Substitutions in a minibinder against a Novosphingobium SnoaL-like protein

A phenylalanine on a glycine-rich stretch of helix marked the site studied here, on a SnoaL-like domain-containing protein from Novosphingobium. An 80-residue minibinder was altered one substitution at a time, each mutant being made from the running best and compared with it. All structures and binding outcomes were computed, and none was measured experimentally.

Target sequence: MTTNKDRALEACRLLSERDLDTMFAAFAEDGTWTMPYLPDRFAFAGERDKTAMRELLDGFLGGFEHFEFHVEQAVADGDTVAILGKSYGIGPRSAIYRNTYHLFFTYRDGVLLKVRELFDPYQVEAYVAQVEAQAA

Starting binder sequence: SKIKVTEEELEKMDPQQLFDVTFGLAKELFERAAEGKSKKDKKKIKRAYGEFFLRNMVKFSDLTAEEVRAIIRALLELLK

The predicted pose of the binder on its target:
Amino acid sequence: MTTNKDRALEACRLLSERDLDTMFAAFAEDGTWTMPYLPDRFAFAGERDKTAMRELLDGFLGGFEHFEFHVEQAVADGDTVAILGKSYGIGPRSAIYRNTYHLFFTYRDGVLLKVRELFDPYQVEAYVAQVEAQAA
Amino acid sequence: SKIKVTEEELEKMDPQQLFDVTFGLAKELFERAAEGKSKKDKKKIKRAYGEFFLRNMVKFSDLTAEEVRAIIRALLELLK
């Protein structure tokens, strides 16, 4: 029997592989992904539908030569799964990306309905600064 | 252009919508550049879009809505 914890761990594995087609196939058609930051302070901020979030991830993940996502801890209660995770990537101009994540997955009858994501925006800025320093 | 935006719609967009339309149009330009290319060249163009996205995503919050709308209009012109 597949639990919601199993489903969330599989989603994280697919993210690490950047298999977004398979990952998003498991996402409800009315599903949403939220990064609850201030819209005027951070470009990724907001709630996006499935299609819009797929496009955002294509942009952000598409530049990595190498990318990994690792689950450090997962806690499940009913329809929810909380993930503590870390990423490591090698991006354009050999820039190094590291971050830490709190992912909150909400399921409806075993189908992923909502993702709420928090991460460190300073690590995104540090990564971008490396790419800009190397560019002429 | 696969993304269609009227001036009326553009004037009503919030910052998230403006961001998504801008990068959606930019991605379409890179996809057009990739048409008919080898698998190797398509992969290079995909990575080039990723670098373009990364270099511009952080700076986007420094733009006014009208500056973003001007960029969107320019991208639509390039795609026609």

That phenylalanine, target F60, lay against F53 and L54 of the binder's third helix in the starting model. The binder's second helix placed Q16 and D20 beside target R48, and K27 beside target E55 and D58.

With L54Q in place in the third helix, predicted binding was far weaker than for the starting design. The leucine had rested against target F60, P92 and Y127, whereas the mutant could not be placed on the target with confidence. A polar amide probably suited this hydrophobic patch poorly.

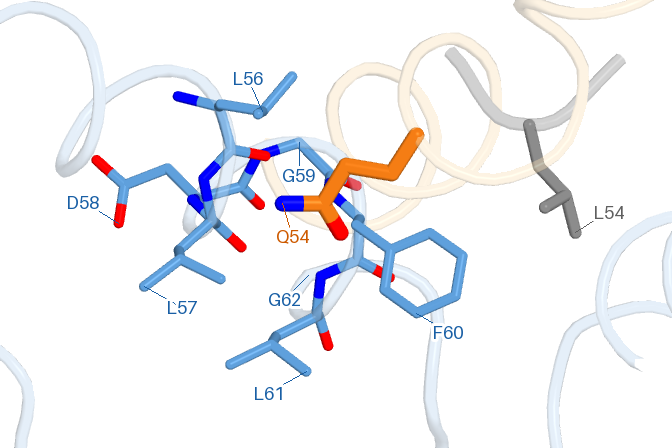
L54Q laid onto the earlier pose near target G59 and F60, with the old side chain gray, the new one orange and target residues blue. Only one of the repeated predictions is pictured each time, with dashes for its possible hydrogen bonds; the discussion ignores those that don't recur across predictions.

After A48E, also in the third helix, the computed affinity was about the same. Neither alanine nor glutamate made a lasting contact with the target, and the starting design remained the running best.

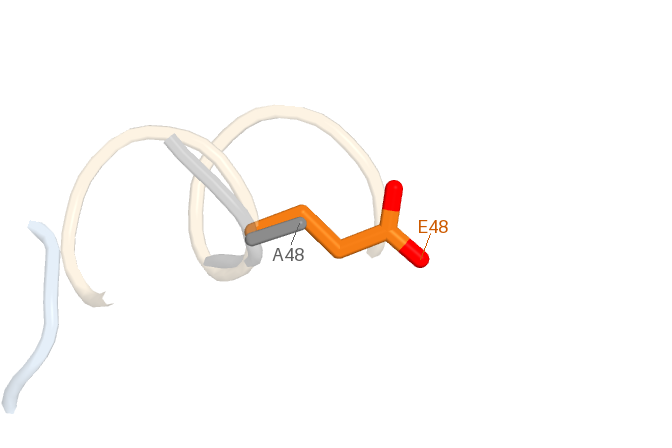
A48E, with no target residue near enough to be drawn.

The S61N mutant was predicted to bind more strongly. Further along the third helix, serine had only grazed target D40 and R41, while asparagine settled against A43 in a target loop. Its longer reach may have outweighed the contacts that binder F53 lost with target F44 and L56. S61N was carried forward.

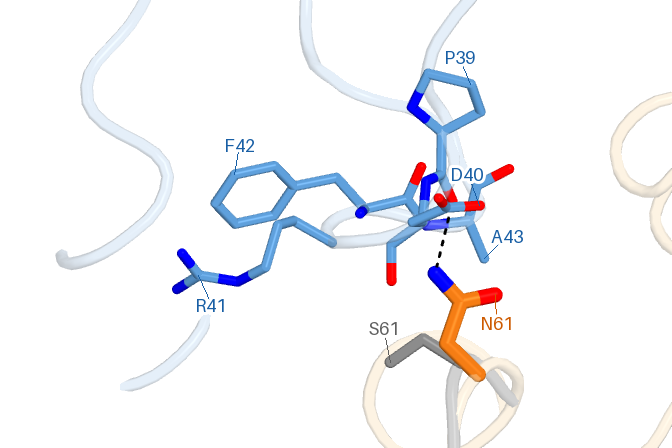
S61N beside target D40, R41 and A43.

With L54Q introduced again, now alongside N61, modelled binding was far weaker than for the running best. Leucine had touched target F60, P92, Y127 and V128, and glutamine again left no reliable placement. The gain at binder position 61 evidently could not make up for the loss of this leucine.

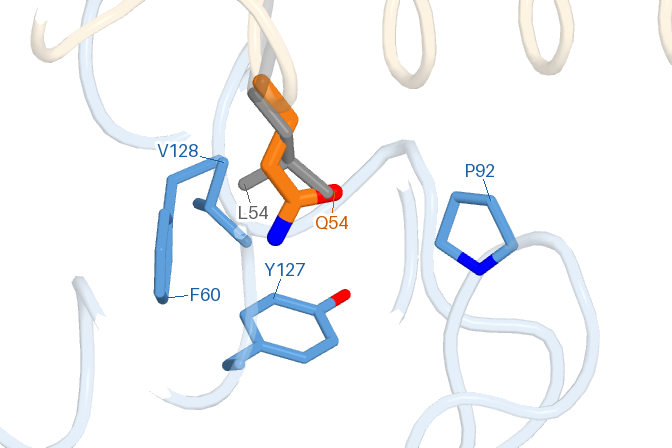
L54Q laid onto the earlier pose among target F60, P92, Y127 and V128.

After D20V in the second helix, the predicted affinity was higher. Aspartate had formed a salt bridge with target R48; valine instead lay against target T51 and A52, whose methyl groups plausibly suited a small hydrophobic partner. Neighbouring contacts also changed: binder Q16 left target G46 and gained A52 and a hydrogen bond to the D49 backbone, while binder F19 exchanged target A43 for E55. The running best now carried S61N and D20V.

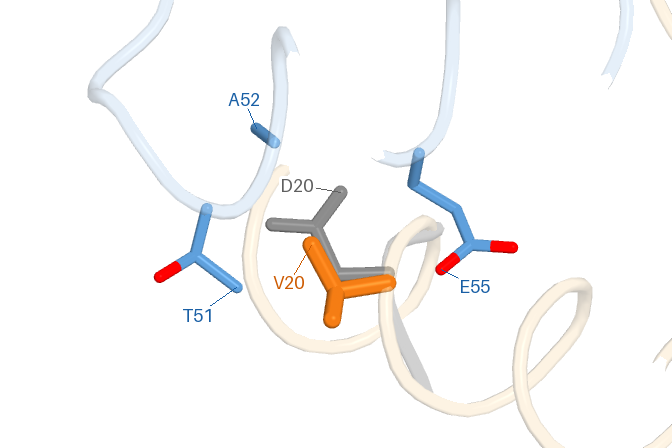
D20V near target T51, A52 and E55, with the old binder laid onto the new pose.

The F53L mutant was expected to bind far less strongly. The phenylalanine, in the third helix, had covered target L56, G59 and F60, and with leucine no dependable bound arrangement emerged. Glycine leaves the backbone of a helix exposed, and a flat ring probably covered that surface better than a branched side chain could.

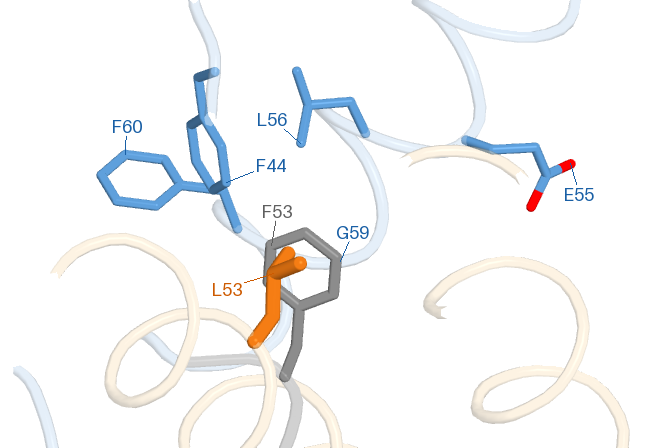
F53L facing target L56, G59 and F60.

With G50N in the third helix, computed binding was much weaker than for the running best. Glycine had lightly brushed target G59, G62 and G63. Asparagine contacted the latter two and hydrogen-bonded to the G59 backbone, but binder L54 lost target P92 and binder E51 lay less closely against target R93. Despite some new contacts elsewhere, a side chain here may have hindered the close approach of the helices.

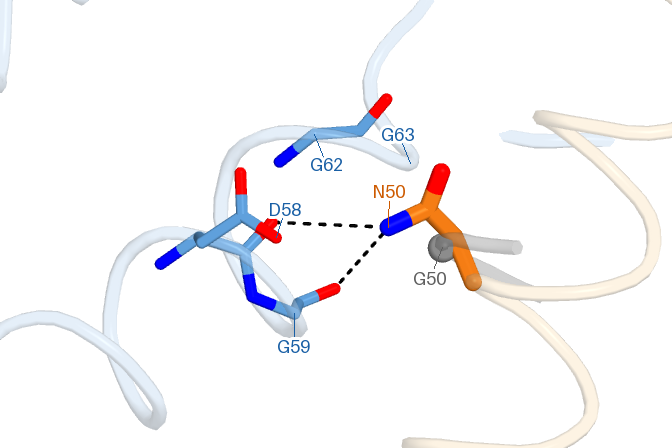
G50N opposite target G59, G62 and G63.

After V20K, the modelled affinity was far lower. Lysine kept valine's contacts with target T51 and A52, adding a hydrogen bond to T51 and a salt bridge with target D49. These contacts did not explain the decline, although the cost of partly shielding a charge from water may have contributed.

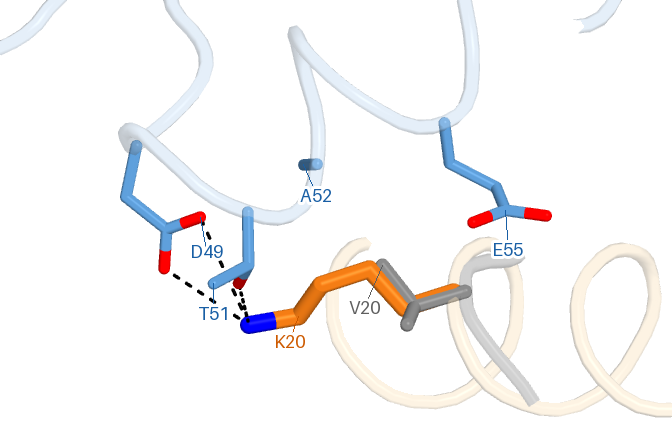
V20K beside target D49, T51 and A52.

The E51D mutant was predicted to bind about as strongly as the running best, and was not retained. At this third-helix position, the shorter acid preserved the salt bridge with target R93 and the contact with P92. Target V131 lost touch with binder positions 51 and 55 but met binder L54. Charge seemed to matter more than length.

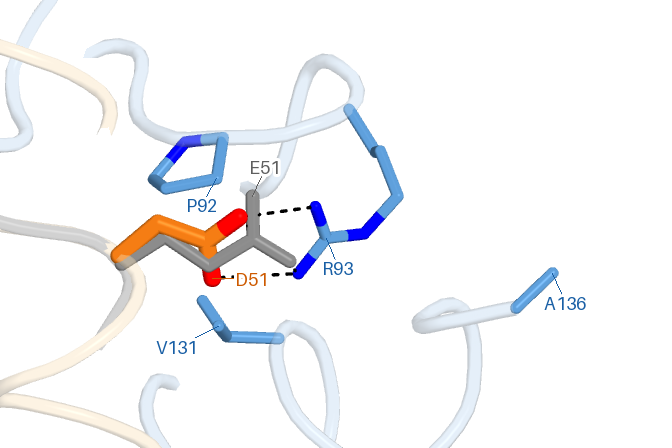
E51D near target P92, R93 and V131.

With V20A in place, predicted binding was weaker than for the running best. Alanine touched target A52 and E55 but no longer reached T51, and binder Q16 lost its hydrogen bonds to the backbone of target E47 and D49. Taken with the aspartate and lysine results, this suggested a preference for an uncharged side chain with some bulk.

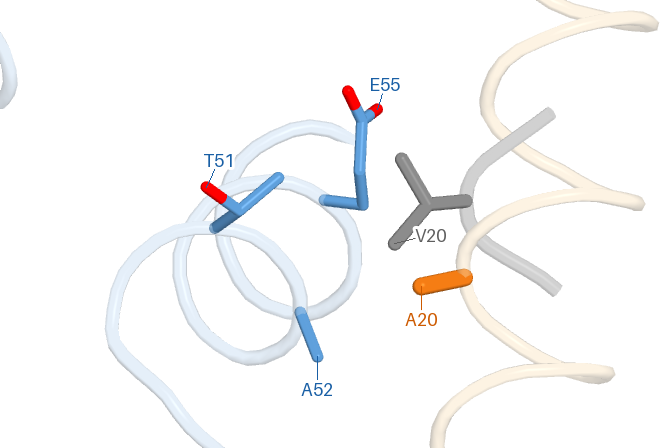
V20A alongside target T51, A52 and E55.

After F53M, the computed affinity was much lower. Methionine still met target L56 and G59 but missed F60, and binder L54 exchanged target P92 for V128 and V131. Since neither leucine nor methionine could stand in for phenylalanine, the size and shape of the ring probably counted for more than hydrophobicity alone.

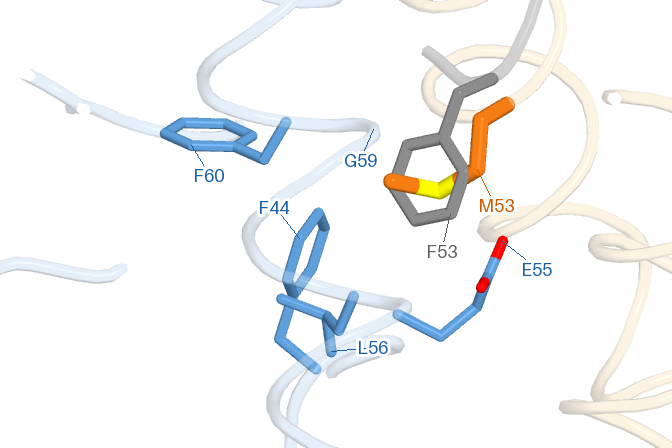
F53M facing target L56, G59 and F60.

The Q16I mutant was expected to bind less strongly. From the second helix, glutamine had hydrogen-bonded to the backbone of target E47 and D49 and leaned on R48 and A52. Isoleucine, whose side chain cannot form such bonds, kept only R48, and binder F19 and V20 also lost contacts. The amide probably helped to hold this helix against the target strand.

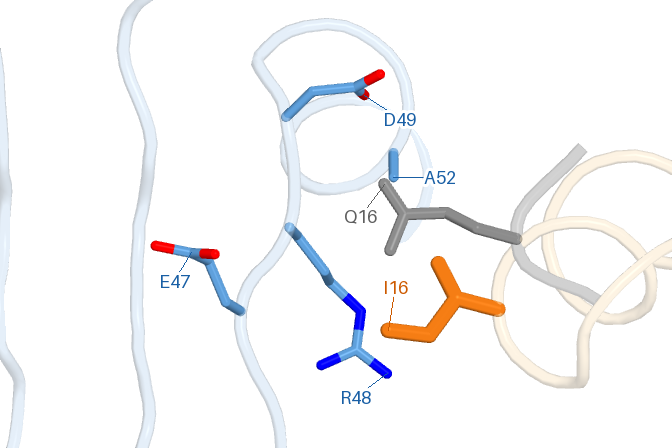
Q16I beside target E47, R48, D49 and A52.

With N61D in place, modelled binding was about the same as for the running best. Asparagine had rested on target A43 and hydrogen-bonded to its backbone, whereas aspartate only skimmed P39 and A43. That bond therefore seemed dispensable, and the contacts did not fully account for the earlier gain over serine. The binder kept N61.

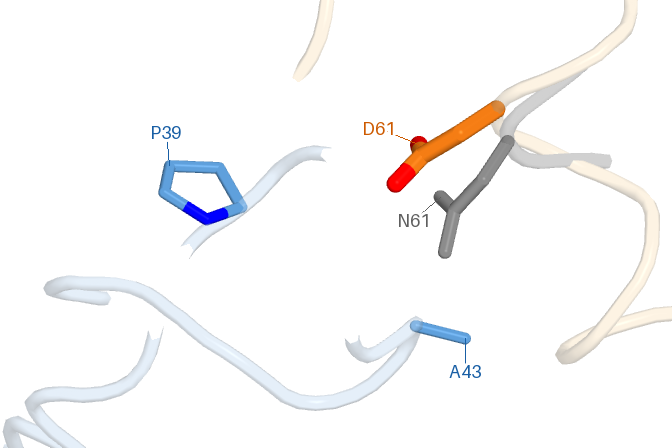
N61D near target P39 and A43.

After G24K in the second helix, the predicted affinity was essentially unchanged. Glycine had scarcely reached target E55; lysine lay along it and formed a salt bridge, while binder F23 lost its contact with the same residue. The gain and loss may have cancelled, and the substitution was not carried forward.

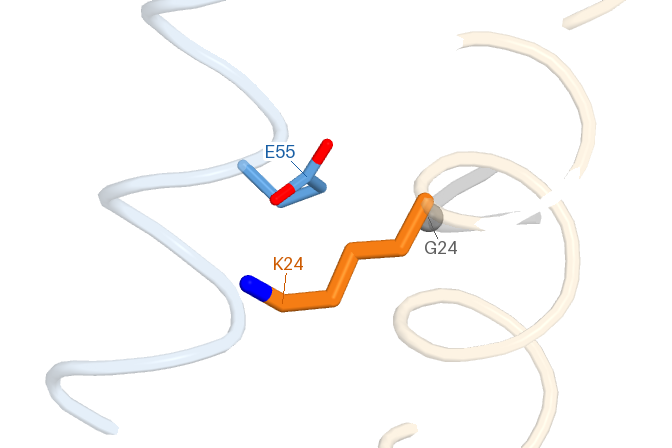
G24K beside target E55.

The F23E mutant was predicted to bind far less strongly. Like the phenylalanine at this second-helix position, glutamate lay against target E55, and it added a hydrogen bond to the target L56 backbone. However, it brought like charges together, and binder Q16 lost its hold on target R48, D49 and A52. Repulsion and removal of the ring were both plausible causes.

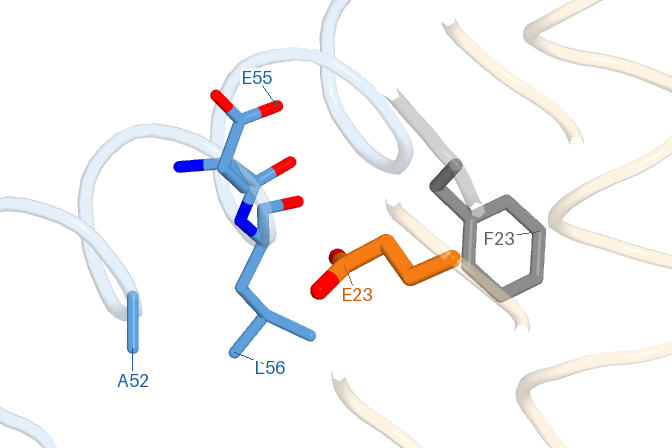
F23E near target A52, E55 and L56.

With Y49L in the third helix, computed binding was far weaker than for the running best. Tyrosine had hydrogen-bonded to target E55, whereas leucine found no stable partner. The binder shifted on the target, and its Q16 lost the backbone bonds to target E47 and D49. The tyrosine may thus have helped to set the orientation of the whole binder.

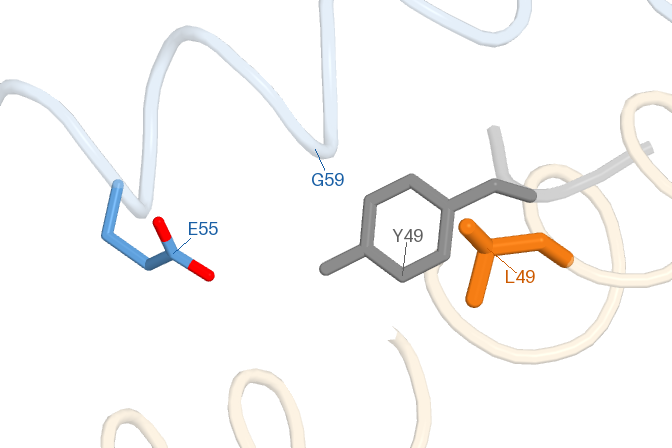
Y49L opposite target E55 and G59.

After E51F, the modelled affinity was lower. The ring kept target P92 and V131 and reached A135, but the salt bridge with target R93 disappeared, as did the contacts between binder R55 and target V131. Together with the tolerance of aspartate, this pointed to a preference for an acid here.

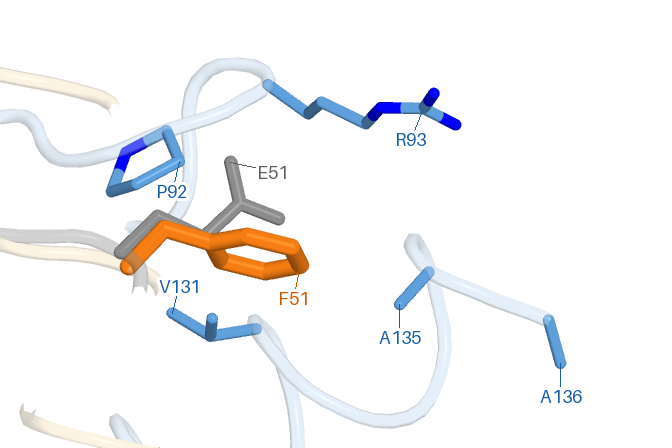
E51F among target P92, R93, V131 and A135.

The A26V mutant was expected to bind about as strongly as the running best. Neither residue at this second-helix position engaged the target persistently. Binder F53 gained a contact with target F44 without evident benefit, and the substitution was not kept.

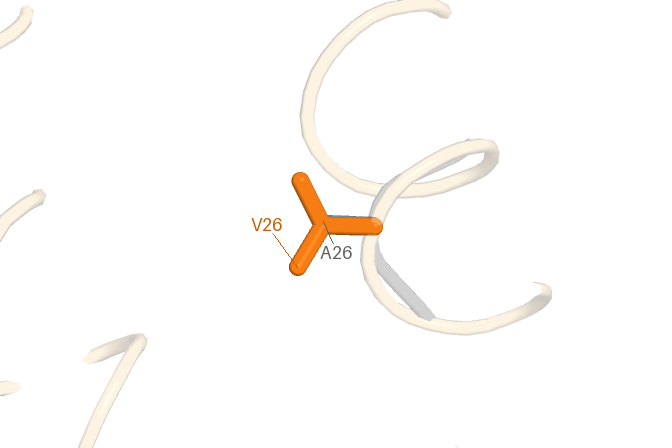
A26V, with no target residue close enough to appear.

The best design overall carried S61N and D20V, and its predicted binding was far stronger than that of the starting design.

Final binder sequence: SKIKVTEEELEKMDPQQLFVVTFGLAKELFERAAEGKSKKDKKKIKRAYGEFFLRNMVKFNDLTAEEVRAIIRALLELLK

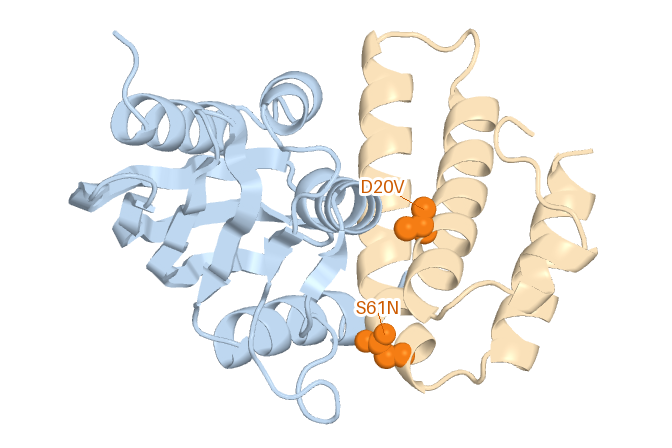
The final complex, with the target pale blue, the binder pale orange and the substituted side chains V20 and N61 as orange spheres.

On the binder's third helix, the predictions favored a close fit around target F60: an aromatic ring at position 53 over target L56, G59 and F60, a hydrophobic leucine at 54 against target F60, P92 and Y127, and glycine at 50 opposite the target's own glycines. They also favored tyrosine at 49 reaching target E55, an acid of either length at 51 beside target R93, and asparagine or aspartate at 61 near target A43. On the second helix, they favored glutamine at 16 bonded to the target's strand backbone, a compact hydrophobic residue such as valine at 20 against target T51 and A52, and phenylalanine at 23.

The predictions disfavored non-aromatic replacements at binder positions 49 and 53, a polar residue at 54, added bulk at 50, an acid at 23, and loss of the amide at 16 or the charge at 51. At position 20, both charged residues and the smaller alanine fell short of valine. Extra hydrogen bonds or salt bridges at binder positions 20, 23, 24 and 50 brought no predicted gain, suggesting that the fit of a side chain mattered more than the polar contacts it could add.